User: The target is a YkgJ family cysteine cluster protein from Thermotogales, and the binder is a 65-residue minibinder.

Target sequence: MKKNIGIEIPGICKACGGKCCKTFPGLATPEDFGAPDRDLMREKLLKALISGRWTVDWVDQDAELYFVRPAIKGFEGSVFDHAYNGECTFLTNTGCELDFSERPESCRMLIPKLEERCDPQGYTRMYVSKIWKDYVDVLIDVAIEVENSQ

Starting binder: MRRYRDYLRELLDRGVPEDEALEYAWGAYLKEQGSRFIRLSFEDRERYRAARQRFRDELLRALAQ

The two are predicted to dock like this:
């Protein structure tokens, strides 16, 4: 599956009011948190999880298929959160709180559409969790450390 | 248990496959029980899996009523 980099089209994202973020947060990849530099990843993941605005979710714990996403409104502070749906913690009345470069990869790869849902280009929870598999050791170590400190 | 059964029923009605719906219900249960139980999934996998399976079995029994 070939992915095209997403672009912002002036006016479209503001007009829709962040509809895609109302049903489920965007999906991060290890590169969003400094991969492949594991020391940098540890630093960035620790900061993100301590903030309470990011959480670890999963597709299949037995297969070690985990991923990182923004927290869902009302559930900030939960290091682990397995959820079917919910509104992204970063969604505001004027759109996403995060600058474009700071958004999860799935958000940056969305193809804006004027009158329909933006095209996620195949960024599913399964897809990103497979990418995270190479880094699950770092992710889980940091997540447990954060949970123990709280 | 009634709340998780209702949640499971809602997910199944939306077309969520049963295995996934059970996992979402388990996730909701874990969130209400606190974080320590999730740590067992890394520290004592067999106990964690057994507890998850008991929860799933109980929930499926409640749904069948």
């Amino acid at each position: 599956m070939k992915k095209n980099i997403g672009i912002e089209i002036p006016g479209i994202c503001k007009a829709c009011g962040g509809k895609c973020c109302k049903t489920f947060p965007g999906l991060a990849t290890p590169e969003d948190f400094g991969a492949p530099d594991r020391d940098l990843m540890r630093e960035k993941l620790l900061k993100a999880l301590i903030s309470g605005r990011w959480t670890v979710d999963w597709v299949d714990q037995d297969a070690e298929l985990y991923f990182v996403r923004p927290a869902i409104k009302g559930f900030e502070g939960s290091v682990f959160d397995h959820a079917y749906n919910g509104e992204c913690t970063f969604l505001t009345n004027t759109g996403c709180e995060l600058d474009f470069s700071e958004r999860p990869e799935s958000c940056r790869m969305l193809i804006p559409k004027l009158e329909e849902r933006c095209d996620p280009q195949g960024y599913t929870r399964m897809y990103v969790s497979k990418i995270w598999k190479d880094y699950v050791d770092v992710l889980i170590d940091v997540a447990i450390e954060v949970e123990n400190s709280q | 248990m009634r709340r998780y059964r209702d949640y499971l029923r809602e997910l199944l009605d939306r077309g969520v496959p049963e295995d996934e719906a059970l996992e979402y219900a388990w996730g909701a249960y874990l969130k209400e029980q606190g974080s320590r139980f999730i740590r067992l999934s890394f520290e004592d996998r067999e106990r964690y899996r057994a507890a998850r399976q008991r929860f799933r079995d109980e929930l499926l029994r409640a749904l069948a009523q």

What is the site like?

Reply: It mixes the target's aromatic Trp58, Phe75, Phe80, His82 and Tyr84 with its charged Asp62, Asp81, Arg125 and Glu147. None of these binders has been made or assayed, so all structures and outcomes are predictions.

User: The first round is F37L. What happens?

Reply: The binder's Phe37, in helix 3, has no stable contact with the target. The variant scores level with the starting design, which remains the baseline. Leu37 makes no lasting contact either. Elsewhere, binder Arg45 gains a hydrogen bond to the target's Gln61 backbone, while binder Ser35 loses one to Glu147.

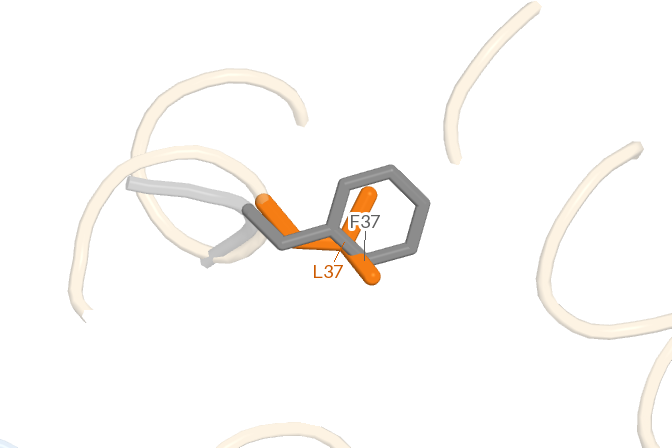
F37L, with no target residue near enough to draw; close-ups show old side chains in gray, new ones in orange and target residues in blue. Throughout, dashed lines are the polar contacts of just the one model drawn; the text goes by what most predictions agree on, which may be fewer bonds.

User: What about E23W, in helix 2?

Reply: Glu23 hydrogen-bonds to the target's Trp58 and rests against His82. The edit is expected to hurt. Trp23 lies against target Trp58, Asp60 and Gln61, which apparently does not make up for the lost hydrogen bond and His82 contact.

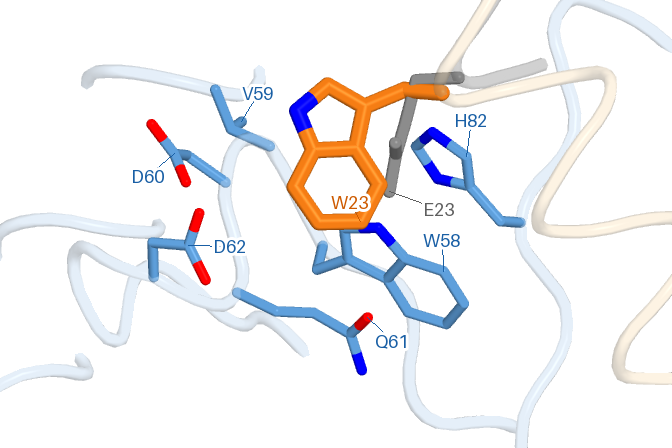
E23W with target Trp58, Asp60, Gln61 and His82.

User: And S41P?

Reply: Ser41, in helix 3, only grazes the target's Gln61. Proline scores below the baseline. The complex is no longer modelled reliably, perhaps because proline, lacking a backbone NH, disturbs the helix.

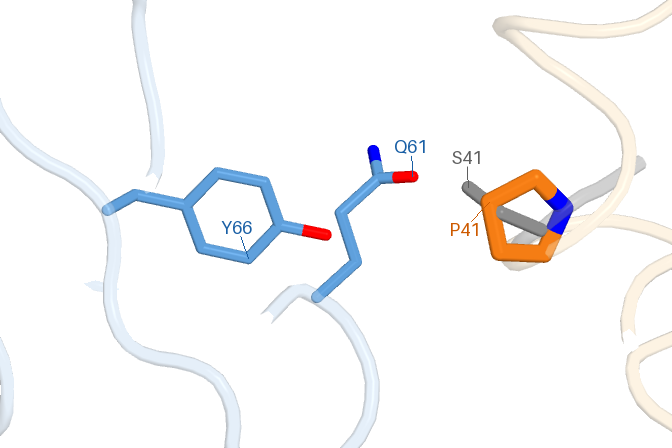
S41P with target Gln61 and Tyr66.

User: How does K31E fare?

Reply: Lys31, in helix 2, lies against the target's Phe75 and Asp81, forming a salt bridge with the latter. This variant scores far below the baseline. Its placement is uncertain, but glutamate would probably repel Asp81.

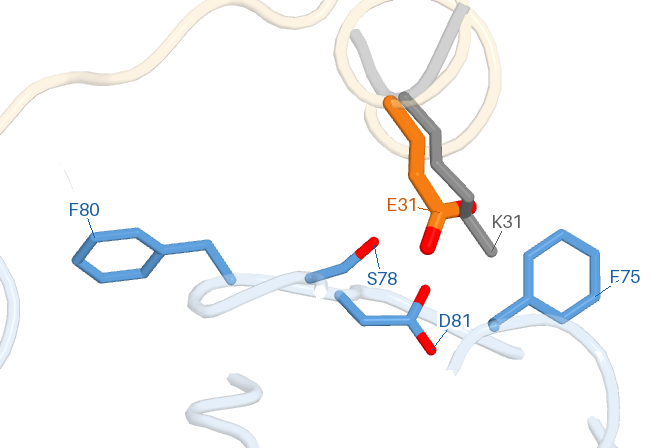
K31E overlaid on the baseline pose, with target Phe75 and Asp81.

User: What does E23F do?

Reply: It replaces the glutamate that meets the target's Trp58 and His82, and is expected to hurt badly. No dependable binding arrangement emerges. With both aromatics scoring lower, the position may need a hydrogen-bond acceptor more than bulk.

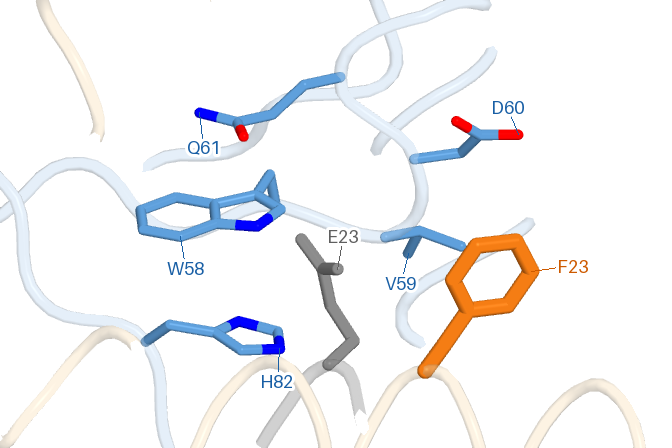
E23F with target Trp58, Gln61 and His82.

User: And V16Y?

Reply: Val16 sits in a binder loop, touching the target's Tyr84. Tyrosine scores far below the baseline. The binder cannot be placed with confidence, possibly because the ring crowds a space that fits valine.

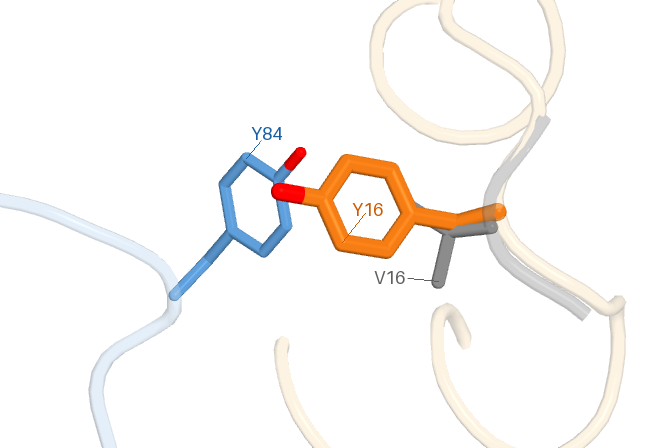
V16Y overlaid on the baseline pose, with target Tyr84.

User: What comes of E23D?

Reply: Glu23, with its hydrogen bond to target Trp58 and its contact with His82, is shortened by one carbon. The result scores far above the baseline and takes its place. Asp23 keeps both interactions and adds a hydrogen bond to His82. The shorter side chain likely positions its carboxylate to reach both rings, with less flexibility to lose.

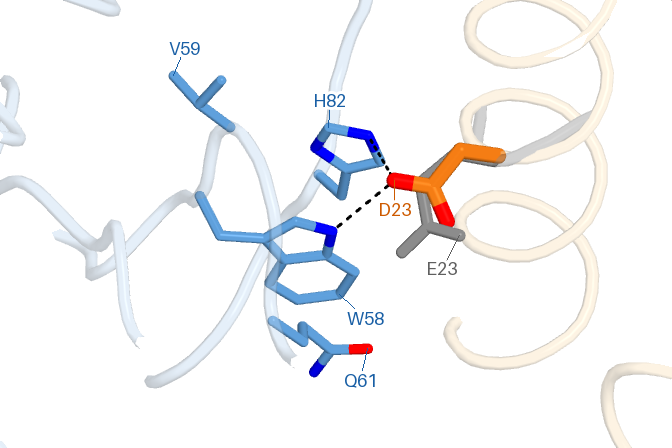
E23D with target Trp58 and His82.

User: With Asp23 in place, what about I38R?

Reply: Ile38, in helix 3, nestles against the target's Trp58 and Phe80. Arginine is expected to hurt greatly. The prediction leaves the complex unresolved; a charged group probably suits this aromatic patch poorly.

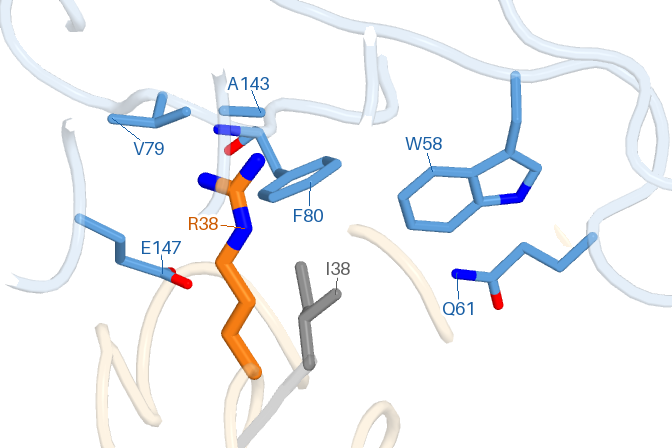
I38R overlaid on the baseline pose, with target Trp58, Phe80 and Glu147.

User: And Y24Q?

Reply: From helix 2, Tyr24 covers the target's His82, Ala83 and Tyr84 and hydrogen-bonds to Arg125. Glutamine scores far below the baseline. Its contacts are uncertain, but although it can hydrogen-bond, it presumably cannot replace the ring's broad surface.

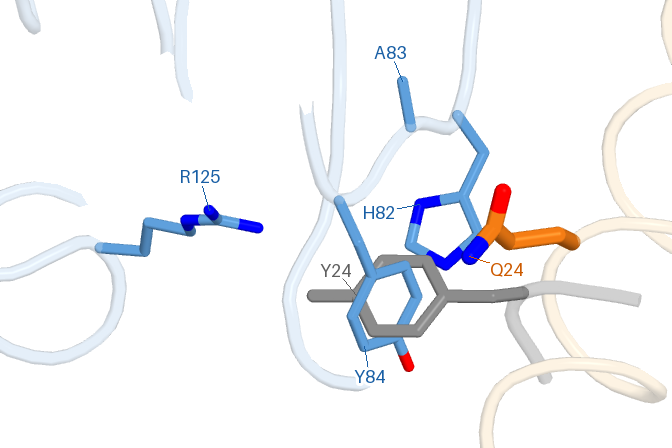
Y24Q with target His82, Ala83, Tyr84 and Arg125.

User: How does Y7I compare?

Reply: Tyr7, in helix 1, just brushes the target's Tyr84. The edit makes little difference and is not kept. Ile7 has no persistent contact, suggesting that the original touch matters little.

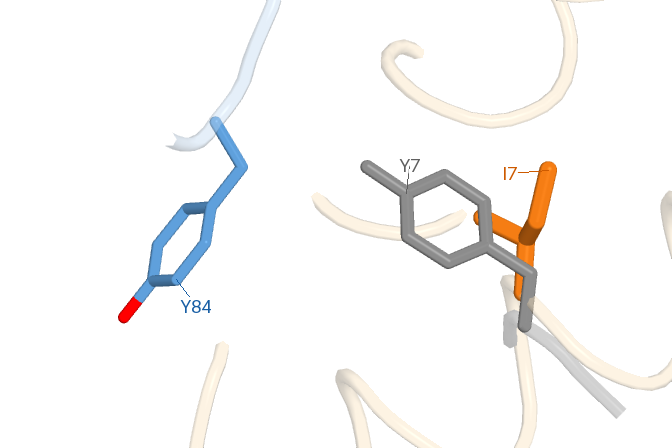
Y7I with target Tyr84.

User: What happens with K31R?

Reply: Lys31 leans on the target's Phe75 and pairs with Asp81. Arginine is expected to help, and joins the baseline. It keeps the same partners, so the contacts alone do not explain the gain. Its flat, positive guanidinium group may fit the ring and carboxylate better.

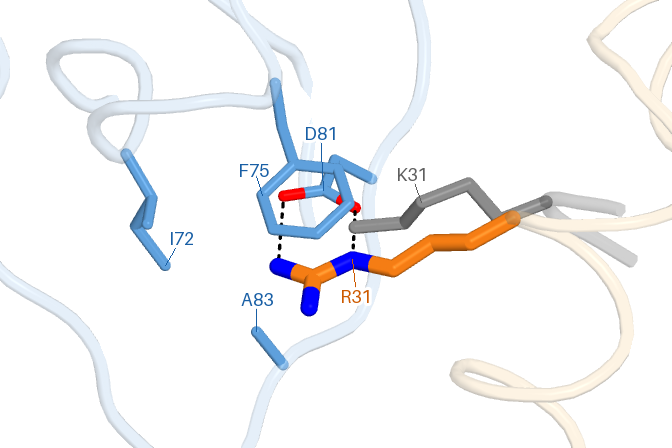
K31R with target Ile72, Phe75, Asp81 and Ala83.

User: And Y7M?

Reply: This round again replaces the tyrosine that skims target Tyr84. It scores about even, leaving the baseline unchanged. Methionine, like isoleucine, finds no steady partner, consistent with a peripheral position.

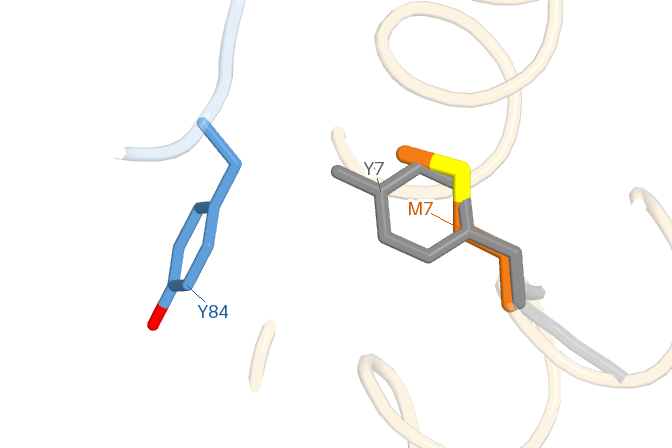
Y7M with target Tyr84.

User: What about A28L?

Reply: Ala28, in helix 2, has only a glancing contact with the target's His82. Leucine is expected neither to help nor to hurt, so alanine stays. The larger side chain makes no lasting target contact, so its bulk seems to go unused.

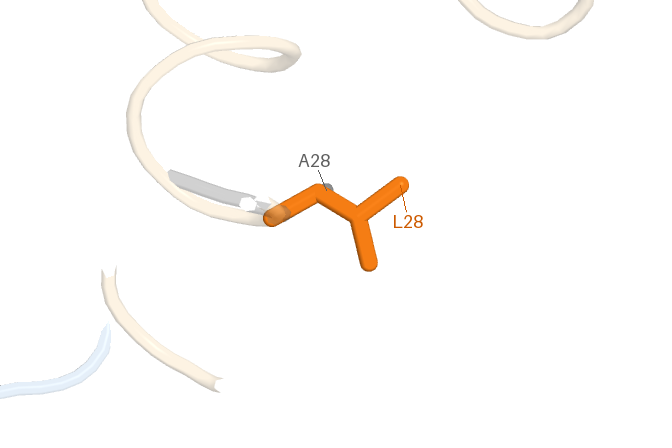
A28L, with no target residue near enough to draw.

User: How does F42I do?

Reply: Phe42, in helix 3, sits against the target's Tyr66, Phe80, Ile140 and Ile144. The variant scores on a par with the baseline and is not adopted. Ile42 retains only Ile140, and the contacts do not explain why that loss costs so little.

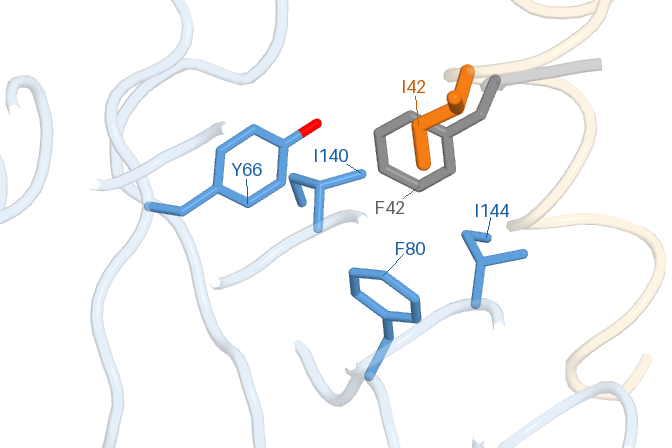
F42I with target Tyr66, Phe80, Ile140 and Ile144.

User: And R52P?

Reply: Arg52, in helix 4, forms a salt bridge with the target's Asp62. Proline scores far below the baseline. No trustworthy pose results. Loss of the charge, distortion of the helix or both could be responsible.

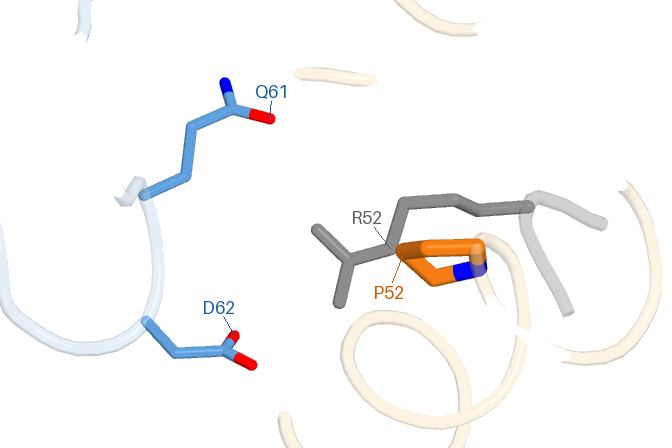
R52P with target Gln61 and Asp62.

User: What does F37L do on the current baseline?

Reply: Phe37 still has no stable target contact. This time the edit scores above the baseline and is carried forward. Leu37 has no steady partner either, but binder Ile38 picks up contact with target Trp58. Binder Arg39 trades a hydrogen bond to target Asn148 for one to the Gln150 backbone, and binder Phe42 loses target Tyr66. The benefit looks indirect, perhaps a resettling of helix 3 that pays off with the edits kept since the first round.

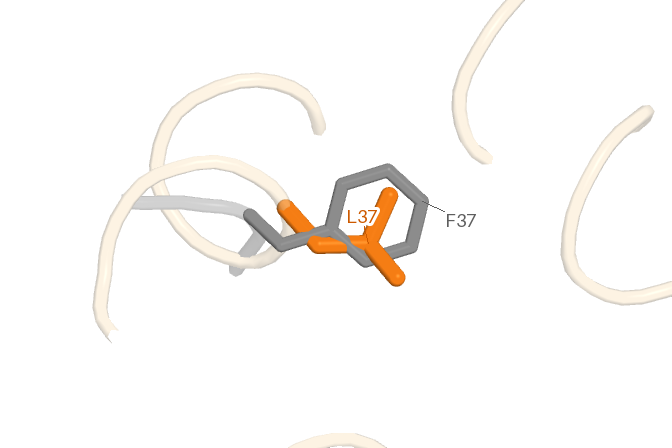
F37L, again with no target residue near enough to draw.

User: What about R14V?

Reply: Arg14, in helix 1, lies along the target's Tyr84. Valine scores much the same, and arginine stays. Val14 scarcely reaches Tyr84, so close packing from this position appears dispensable.

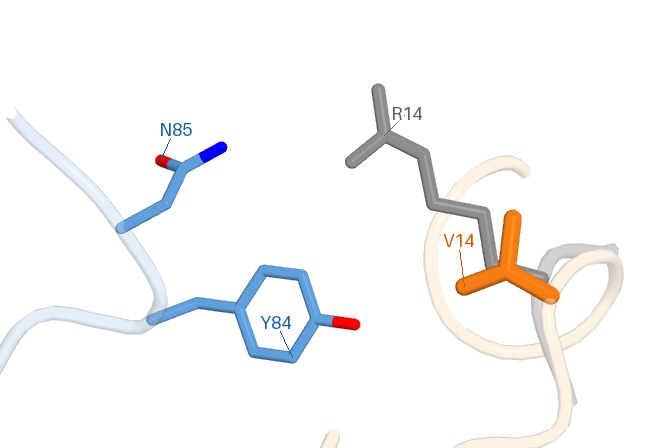
R14V with target Tyr84 and Asn85.

User: And R31Y?

Reply: Arg31 touches the target's Phe75 and forms the salt bridge to Asp81. Tyrosine is expected to hurt severely. The binder's position becomes uncertain, plausibly because a neutral ring cannot preserve the charge pair.

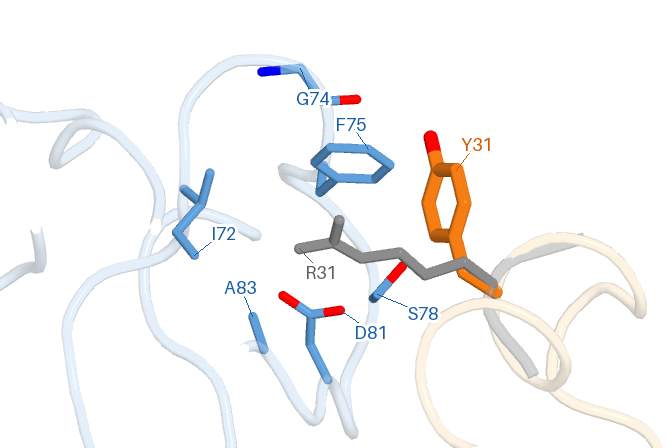
R31Y overlaid on the baseline pose, with target Ile72, Phe75 and Asp81.

User: How about R31M?

Reply: The same arginine, beside target Phe75 and Asp81, becomes methionine. The variant scores far below the baseline. It has no reliable placement, and since methionine is long and flexible but uncharged, positive charge is probably what matters here.

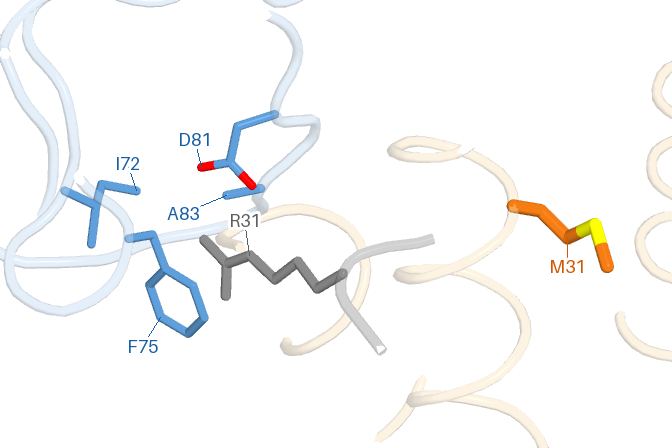
R31M overlaid on the baseline pose, with target Ile72, Phe75 and Asp81.

User: Which design is best overall?

Reply: The one carrying E23D/K31R/F37L, which scores far above the start and has a confidently predicted interface.

Final binder: MRRYRDYLRELLDRGVPEDEALDYAWGAYLREQGSRLIRLSFEDRERYRAARQRFRDELLRALAQ

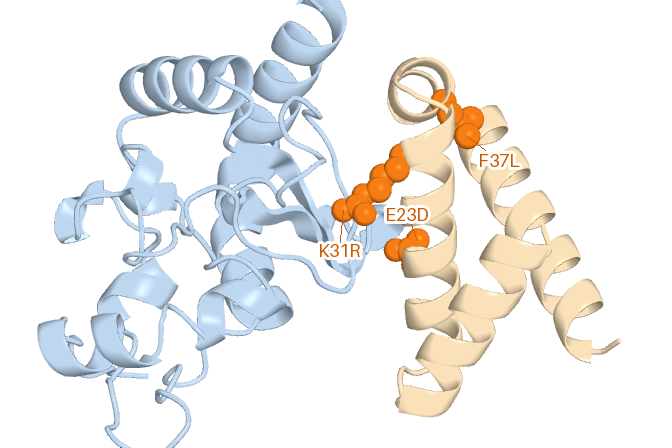
The final complex, with the target pale blue, the binder pale orange and the E23D/K31R/F37L side chains as orange spheres.

User: So what does this target want from a binder?

Reply: The predictions favor a short hydrogen-bond acceptor, aspartate, at binder position 23, facing target Trp58 and His82. At position 31 they favor a positive charge, preferably arginine, beside target Phe75 and Asp81. They also support keeping the binder's aromatic Tyr24 against target His82 through Tyr84, compact Val16 against Tyr84, and hydrophobic Ile38 against Trp58 and Phe80.

In the modelled complex, binder Arg49 and Arg52 pair with target Asp62, Arg39 with Glu147, and Tyr48 with Gln61, though no round isolates those interactions. Binder positions 7, 14, 28 and 42 tolerate the replacements tried, while leucine at 37 helps depending on the surrounding sequence.

The predictions disfavor aromatics at binder position 23, neutral or acidic residues at 31, a bulky ring at 16, loss of the ring at 24, arginine at 38, and proline at helical positions 41 and 52.